Q: A glutamine on one helix of the target meets both CDR1 and CDR3 of this nanobody. The target is the transcription antitermination protein NusB from Negativicoccus succinicivorans.

Target sequence: MTRRQARIQALQLLYSHEINPEAEKSVLPDQESSGHDEYAQKIITAVDQNQTAIDVLINRYSKNWNTAQMNKVDLVLLRMAIAESKYIEDEELTPAIIINEALDLTRQYSTDEAVRFVNGVLDAAMKDS

Starting nanobody: QVQLQESGGGLVQAGGSLRLSCAASGRTISDATMGWFRQAPGKEREFVAAVSASGTLRYNADSVKGRFTISRDNAKNTVSLQMNSLKPEDTAVYYCAAIGLDREVRSMQTYWGQGTQVTVSS

Folding the sequences together gives this model.
Amino acid sequence: MTRRQARIQALQLLYSHEINPEAEKSVLPDQESSGHDEYAQKIITAVDQNQTAIDVLINRYSKNWNTAQMNKVDLVLLRMAIAESKYIEDEELTPAIIINEALDLTRQYSTDEAVRFVNGVLDAAMKDS
Amino acid sequence: QVQLQESGGGLVQAGGSLRLSCAASGRTISDATMGWFRQAPGKEREFVAAVSASGTLRYNADSVKGRFTISRDNAKNTVSLQMNSLKPEDTAVYYCAAIGLDREVRSMQTYWGQGTQVTVSS
């Protein structure tokens, strides 16, 4: 599983919870998990453990929007990218790589307007300490 | 187009078990996240469980953790929900969902089944 594929799996699973946000989440890795699943699990765990702090940053930089009103795909994409930037330690993860991967997924799963929106929020949020 | 058909619902006594199945036709589901949702009368549809395309990552709603197990068989193009230790509050119409099937459509496409009734009597 490539890191692109791991991000797609994380996006779909996290999105499935946003369809009904009142449900609490738990992730139970399969005993047959390989190194391919490890990165998807890291993203999901980082989002779940840090969601309040991540959403504060998203709300701060998402002009005229908040997480309750936002398109759910865009919200999950923002959460994942901020989680990768701030809560996953990996020397190969630069802000440029994280933003580019998030925008590629936004192009695939959302709108042209969303690409500009996600880019603007991520650029600001990743510069925030 | 994908068509999802649930089966295995019915009447069961509290403490009992049921196994739901969802058969997909028209397309393979191997690239999609598969999920189960439920809707009780007068309530909103709620998340129950999801499994990744590879079958190796699983989510469960807290209300069913330890009691329900989602699994998939990509060769048979099916997803299943094993439901153990059933409670009256599990009574609902259960829906199968396929999430993220159409990579050429600029949206997160979610396809829904028609639903199957599960009734848990005390």
């Amino acid at each position: 599983m490539t890191r692109r594929q791991a991000r797609i799996q994380a996006l779909q699973l996290l999105y499935s919870h946003e369809i009904n946000p009142e449900a609490e989440k738990s992730v139970l890795p399969d005993q047959e998990s390989s190194g391919h699943d490890e990165y998807a699990q890291k993203i999901i765990t980082a989002v779940d453990q840090n969601q309040t702090a991540i959403d504060v940053l998203i709300n701060r930089y998402s002009k005229n929007w908040n997480t309750a009103q936002m398109n759910k795909v865009d919200l999950v994409l923002l959460r994942m990218a901020i989680a990768e930037s701030k809560y996953i330690e990996d020397e190969e993860l630069t802000p440029a790589i994280i933003i580019n991967e998030a925008l590629d997924l936004t192009r695939q799963y959302s709108t042209d307007e969303a690409v500009r929106f996600v880019n603007g929020v991520l650029d600001a949020a990743m510069k925030d300490s | 187009q994908v068509q999802l058909q649930e089966s295995g619902g019915g009447l069961v006594q509290a403490g009992g078990s049921l196994r739901l199945s969802c058969a997909a036709s028209g397309r393979t589901i191997s690239d999609a996240t598969m999920g189960w949702f439920r809707q009780a009368p007068g309530k909103e549809r709620e998340f129950v469980a999801a499994v990744s395309a590879s079958g190796t990552l699983r989510y469960n709603a807290d209300s069913v953790k330890g009691r329900f197990t989602i699994s998939r068989d990509n060769a048979k193009n099916t997803v299943s929900l094993q439901m153990n230790s059933l409670k009256p509050e599990d009574t609902a119409v259960y829906y199968c969902a396929a999430i993220g099937l159409d990579r050429e459509v600029r949206s997160m496409q979610t396809y829904w089944g028609q639903g199957t009734q599960v009734t848990v009597s005390s």

What surrounds that glutamine?

A: It is target Q12, hydrogen-bonded to binder T33 and touched by binder M108. Nearby, target L13, Y15 and I19 offer nonpolar surface, while target D37 faces CDR2. Numbering is sequential along each chain, not an antibody scheme. All structures and outcomes here come from computation, not experiment.

Q: Take the binder swaps T to S at position 56 and S to G at 107. Claim: this mutant is predicted to bind better than the start. Agree or disagree?

A: Agree, and it becomes the parent, the design to beat. In CDR2, S56 keeps the hydrogen bond to target D37, and binder S54 adds another. In CDR3, S107 only grazes the target, whereas G107 forms a backbone hydrogen bond with target Q108, perhaps through glycine's flexibility. Either swap could be responsible.

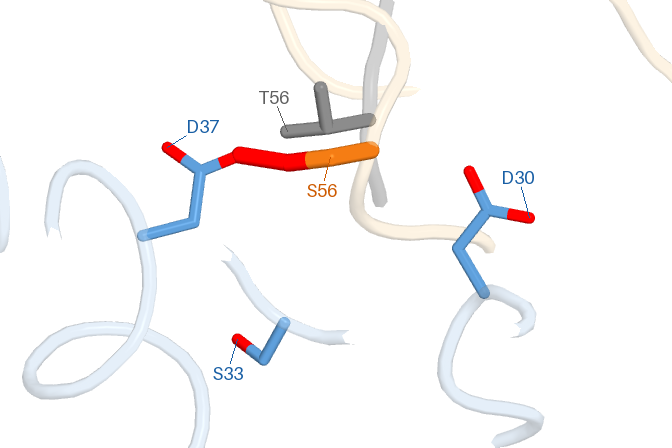
T to S at 56 near target D30, S33 and D37, with the old side chain gray, the new one orange and target residues blue. Throughout, dashed lines are the polar contacts of just the one model drawn; the description keeps to bonds found in a majority of the models.

Q: Is a mutant with S to T at 56, R to K at 106 and G to T at 107 worth synthesizing for tighter binding?

A: No, it is predicted to bind far worse. Binder K106 keeps the salt bridge to target D112 but loses arginine's hydrogen bonds to the target backbone. Binder T107 gives up the bond to target Q108, while T56 still bonds to target D37. The damage probably lies in CDR3.

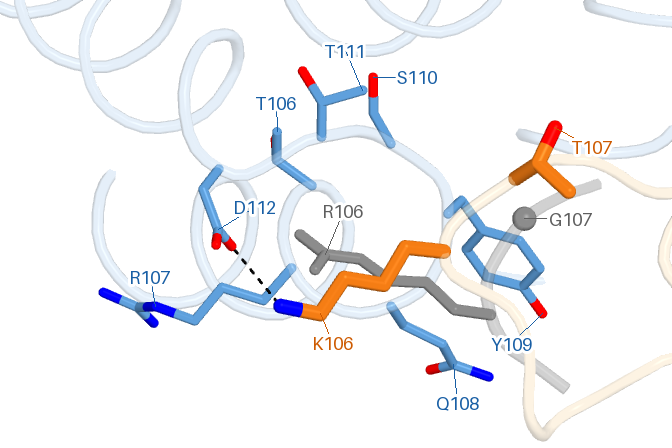
R to K at 106 and G to T at 107 beside target residues T106 through D112.

Q: Tell me whether D to Y at 31 with I to L at 99 leaves predicted binding better or worse.

A: Far worse. In CDR1, D31 brushes target Q12, but Y31 finds no lasting contact. In CDR3, L99 covers target Y15 and S16 as isoleucine does. Binder T33 loses its backbone bond to target Q12, though these small changes hardly explain so large a drop.

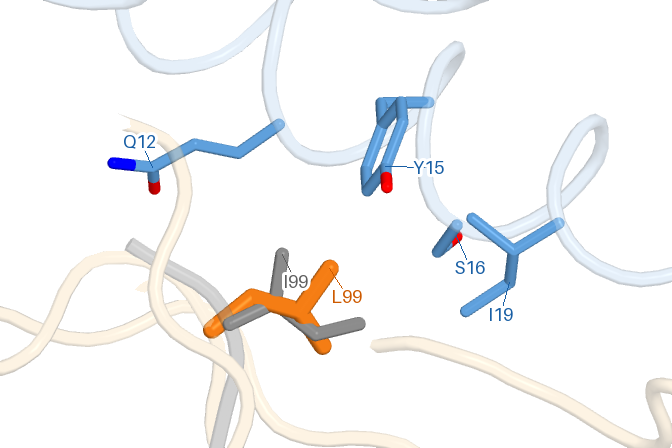
I to L at 99 among target Q12, Y15, S16 and I19.

Q: What is the net effect of D to T at 31, S to Y at 56 and G to Y at 100?

A: A large predicted loss. Binder Y56 lies against target H36 and D37 but forfeits serine's hydrogen bond. Binder T31 and Y100, like their predecessors, only skim target Q12, yet binder T33 loses its hydrogen bonds there. Added bulk may disturb the loops around that glutamine.

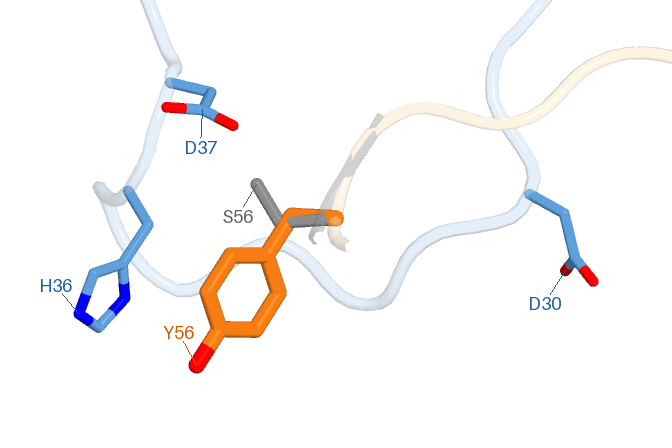
S to Y at 56 near target D30, H36 and D37.

Q: Do R to D at 106 and G to S at 107 push affinity up or down?

A: Sharply down, by prediction. Binder D106 loses arginine's salt bridge and hydrogen bonds, and its charge may be unwelcome near target D112. Binder S107 loses the backbone bond to target Q108.

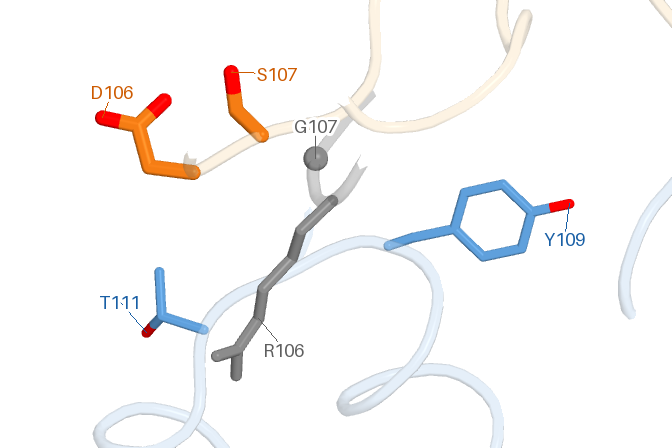
R to D at 106 and G to S at 107 near target Y109 and T111, with the old binder laid onto the new pose.

Q: Claim: L to F at 57 with R to M at 58 beats the parent. Agree?

A: Disagree; modelled binding is far worse. In CDR2, F57 reaches target V27 and I44 but leaves target L13, which leucine covers. Binder M58 loses the salt bridge to target D30, and its backbone bond moves from target L28 to S26. The larger ring may shift how CDR2 sits.

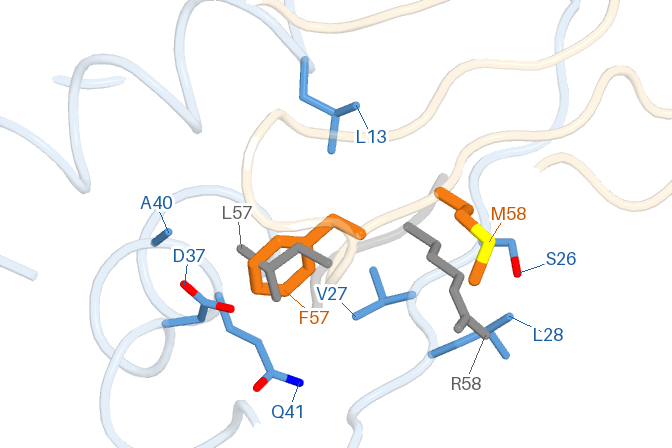
L to F at 57 and R to M at 58 among target L13, S26 to L28, D37, A40 and Q41.

Q: Is A to V at 32, T to G at 33 and R to D at 106 worth making?

A: No, expected binding is far worse, and the mutant cannot be placed reliably on the target. In the parent, A32 scarcely meets the target, while T33 bonds to target Q12 and rests against L13. Glycine removes that side chain, a plausible cost alongside the charge reversal at 106.

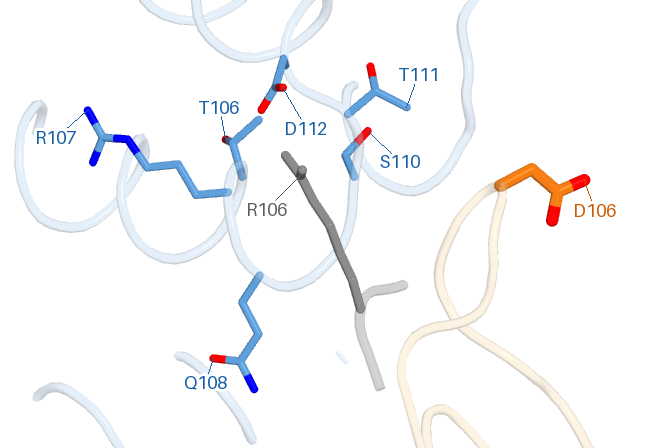
R to D at 106 near target R107, S110 and D112, with the mutant laid onto the parent's pose.

Q: Better or worse with R to M at 58 and Y to W at 59?

A: Far worse, as modelled. Binder M58 loses its links to target L28 and D30. Binder W59 still covers target L13 and L14, but trades tyrosine's hydrogen bond to target D48 for one to H17 and leaves S26 and V27. Neighbouring backbone bonds vanish too, suggesting the bigger ring fits poorly.

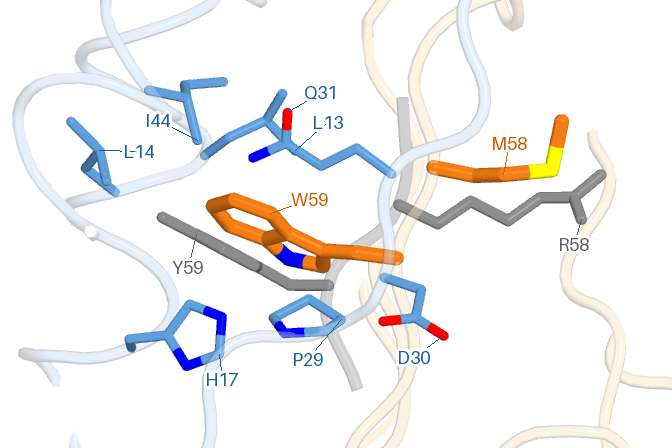
Y to W at 59 and R to M at 58 among target L13, L14, H17, D30 and I44.

Q: What is the net effect of S to P at 54 and R to D at 106?

A: A large loss in predicted binding. In CDR2, P54 touches target Q9 but has no hydroxyl to replace serine's bond to target D37. Binder D106 exchanges arginine's contacts for a backbone bond to target N71, and binder G107 loses its bond to target Q108.

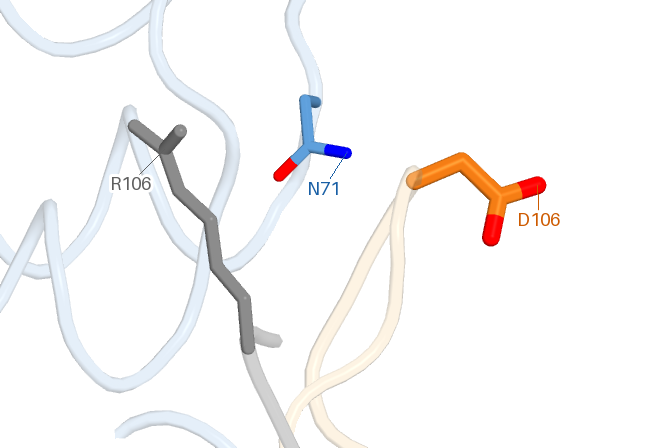
R to D at 106 near target N71, with the old binder laid onto the new pose.

Q: I'd welcome your opinion on V to R at 105 with T to V at 110: affinity up or down?

A: Up, the prediction says, so this is the new parent. Both sit in CDR3, and neither residue at 105 holds a steady contact. Binder T110 only grazes target Y15, whereas V110 settles against target I19. Replacing a hydroxyl with a methyl plausibly suits that nonpolar neighbour. Binder M108 also regains a backbone bond with target Y109.

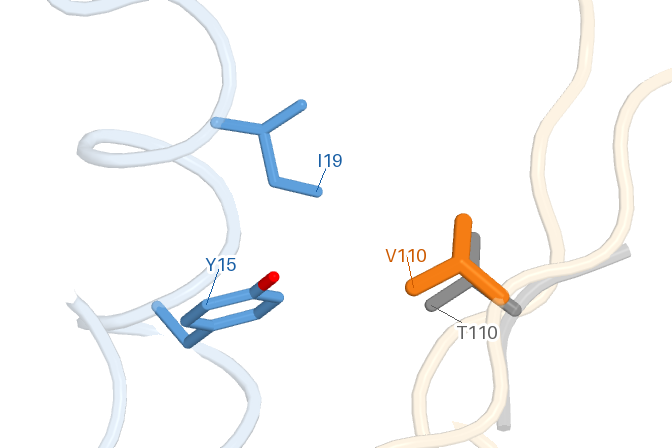
T to V at 110 beside target Y15 and I19.

Q: Claim: A to Y at 32, R to K at 58 and R to G at 106 improve on that parent. Agree?

A: Agree, computed binding is better, and these swaps carry forward. Binder K58 and G106 surrender the salt bridges to target D30 and D112, so neither bridge is essential. Binder Y32, like alanine, only brushes target Q12. The gains lie elsewhere: binder D31 makes a backbone bond to target Q12, and binder L101 meets target Q108 and Y109. Glycine may let CDR3 settle closer, but no swap is isolated.

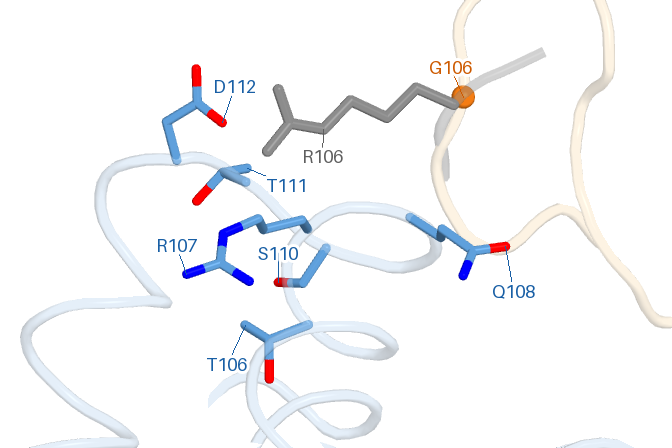
R to G at 106 near target R107, Q108, S110 and D112.

Q: Is G to S at 55, Y to N at 59 and L to G at 101 worth synthesizing?

A: No, it is predicted to bind worse. Binder S55 adds only a glancing contact with target D30. Binder N59 gains hydrogen bonds to target H17 and S26 but uncovers L14, V27 and I44. Binder G101 loses leucine's hold on target Q108 and Y109. The polar gains apparently cannot repay the lost packing.

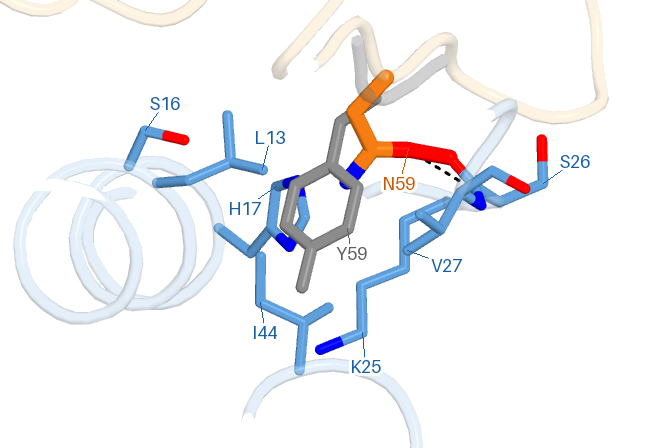
Y to N at 59 among target L13, H17, S26, V27 and I44.

Q: Does K to R at 58 with I to P at 99 leave binding better or worse?

A: Far worse by prediction, with no trustworthy docking arrangement. The parent's K58 only skims target L28, while its I99 covers target Y15, S16 and I19. Since earlier parents tolerate arginine at 58, proline distorting CDR3 is the likelier cause.

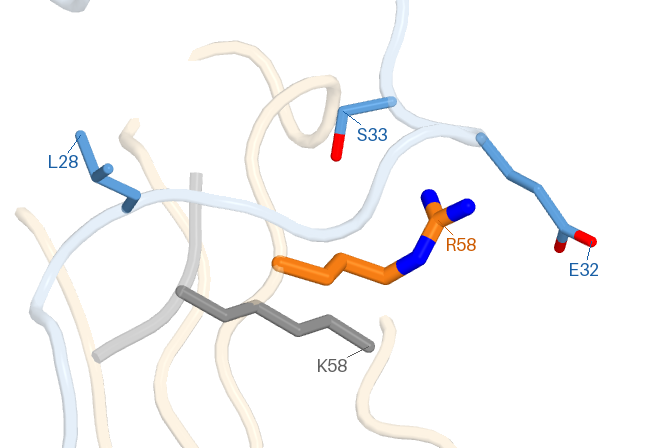
K to R at 58 near target L28, E32 and S33.

Q: What is the net effect of G to A at 100 and G to S at 107?

A: A large computed loss, and the binder shifts on the target. Binder S107 again lacks the bond to target Q108. Binder A100 makes little contact, like glycine, but binder D31 and T33 lose their backbone bonds to target Q12. Even small side chains may crowd this loop.

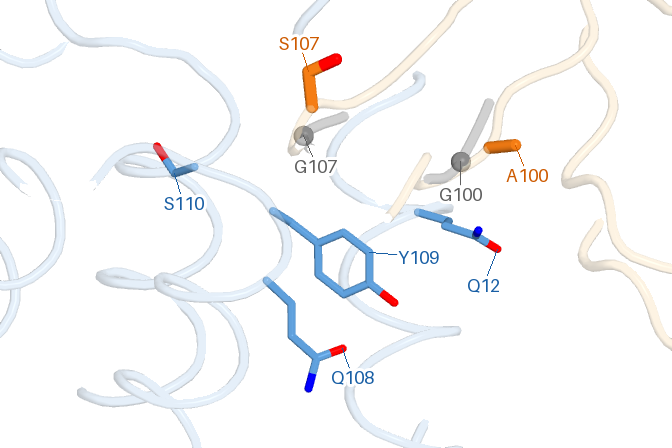
G to S at 107 and G to A at 100 near target Q12, Q108, Y109 and S110.

Q: Do D to N at 31 and G to T at 100 move affinity up or down?

A: Far down, in the prediction, and no dependable placement emerges. The parent's D31 bonds to target Q12 through its backbone, which asparagine could also do. That points tentatively to crowding by T100, where glycine sits close to target Q12 and Y109.

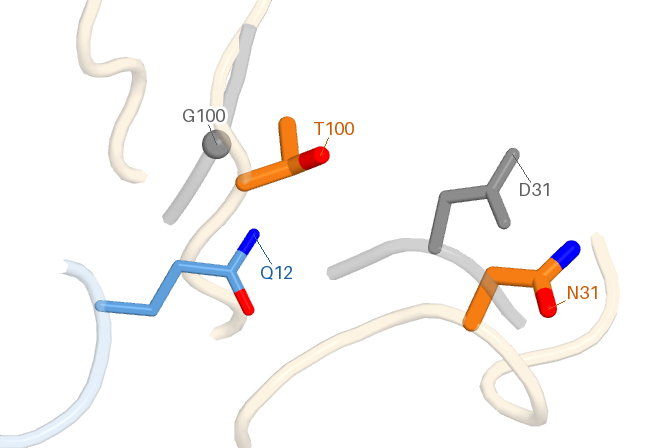
D to N at 31 and G to T at 100 beside target Q12.

Q: Which design is best overall?

A: The parent carrying Y32, S56, K58, R105, G106, G107 and V110. It is predicted to bind far better than the start, with a confidently modelled interface.

Final sequence: QVQLQESGGGLVQAGGSLRLSCAASGRTISDYTMGWFRQAPGKEREFVAAVSASGSLKYNADSVKGRFTISRDNAKNTVSLQMNSLKPEDTAVYYCAAIGLDRERGGMQVYWGQGTQVTVSS

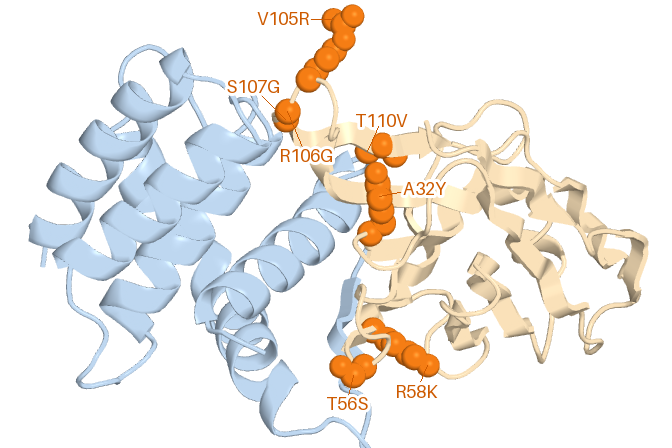
The final complex, with the target pale blue, the binder pale orange and side chains that differ from the start as orange spheres.

Q: What does this target want from a binder?

A: The predictions favor small hydroxyl side chains at the polar contacts: binder T33 at target Q12, S52 at target Q9, and S54 and S56 at target D37. They favor well-fitted hydrophobic side chains elsewhere: binder L57 and Y59 over target L13, I99 and V110 against target I19 along with framework F37 and W112, and L101 and M108 against target Y109. Glycine seems to suit binder positions 100 and 107, the latter allowing a backbone bond to target Q108, while the salt bridges appear dispensable.

Because the swaps come in groups, blame remains inferred. Still, the predictions disfavor replacing those glycines, larger rings at binder 56, 57 or 59, a small polar residue at 59, proline at 54 or 99, methionine at 58 and aspartate at 106.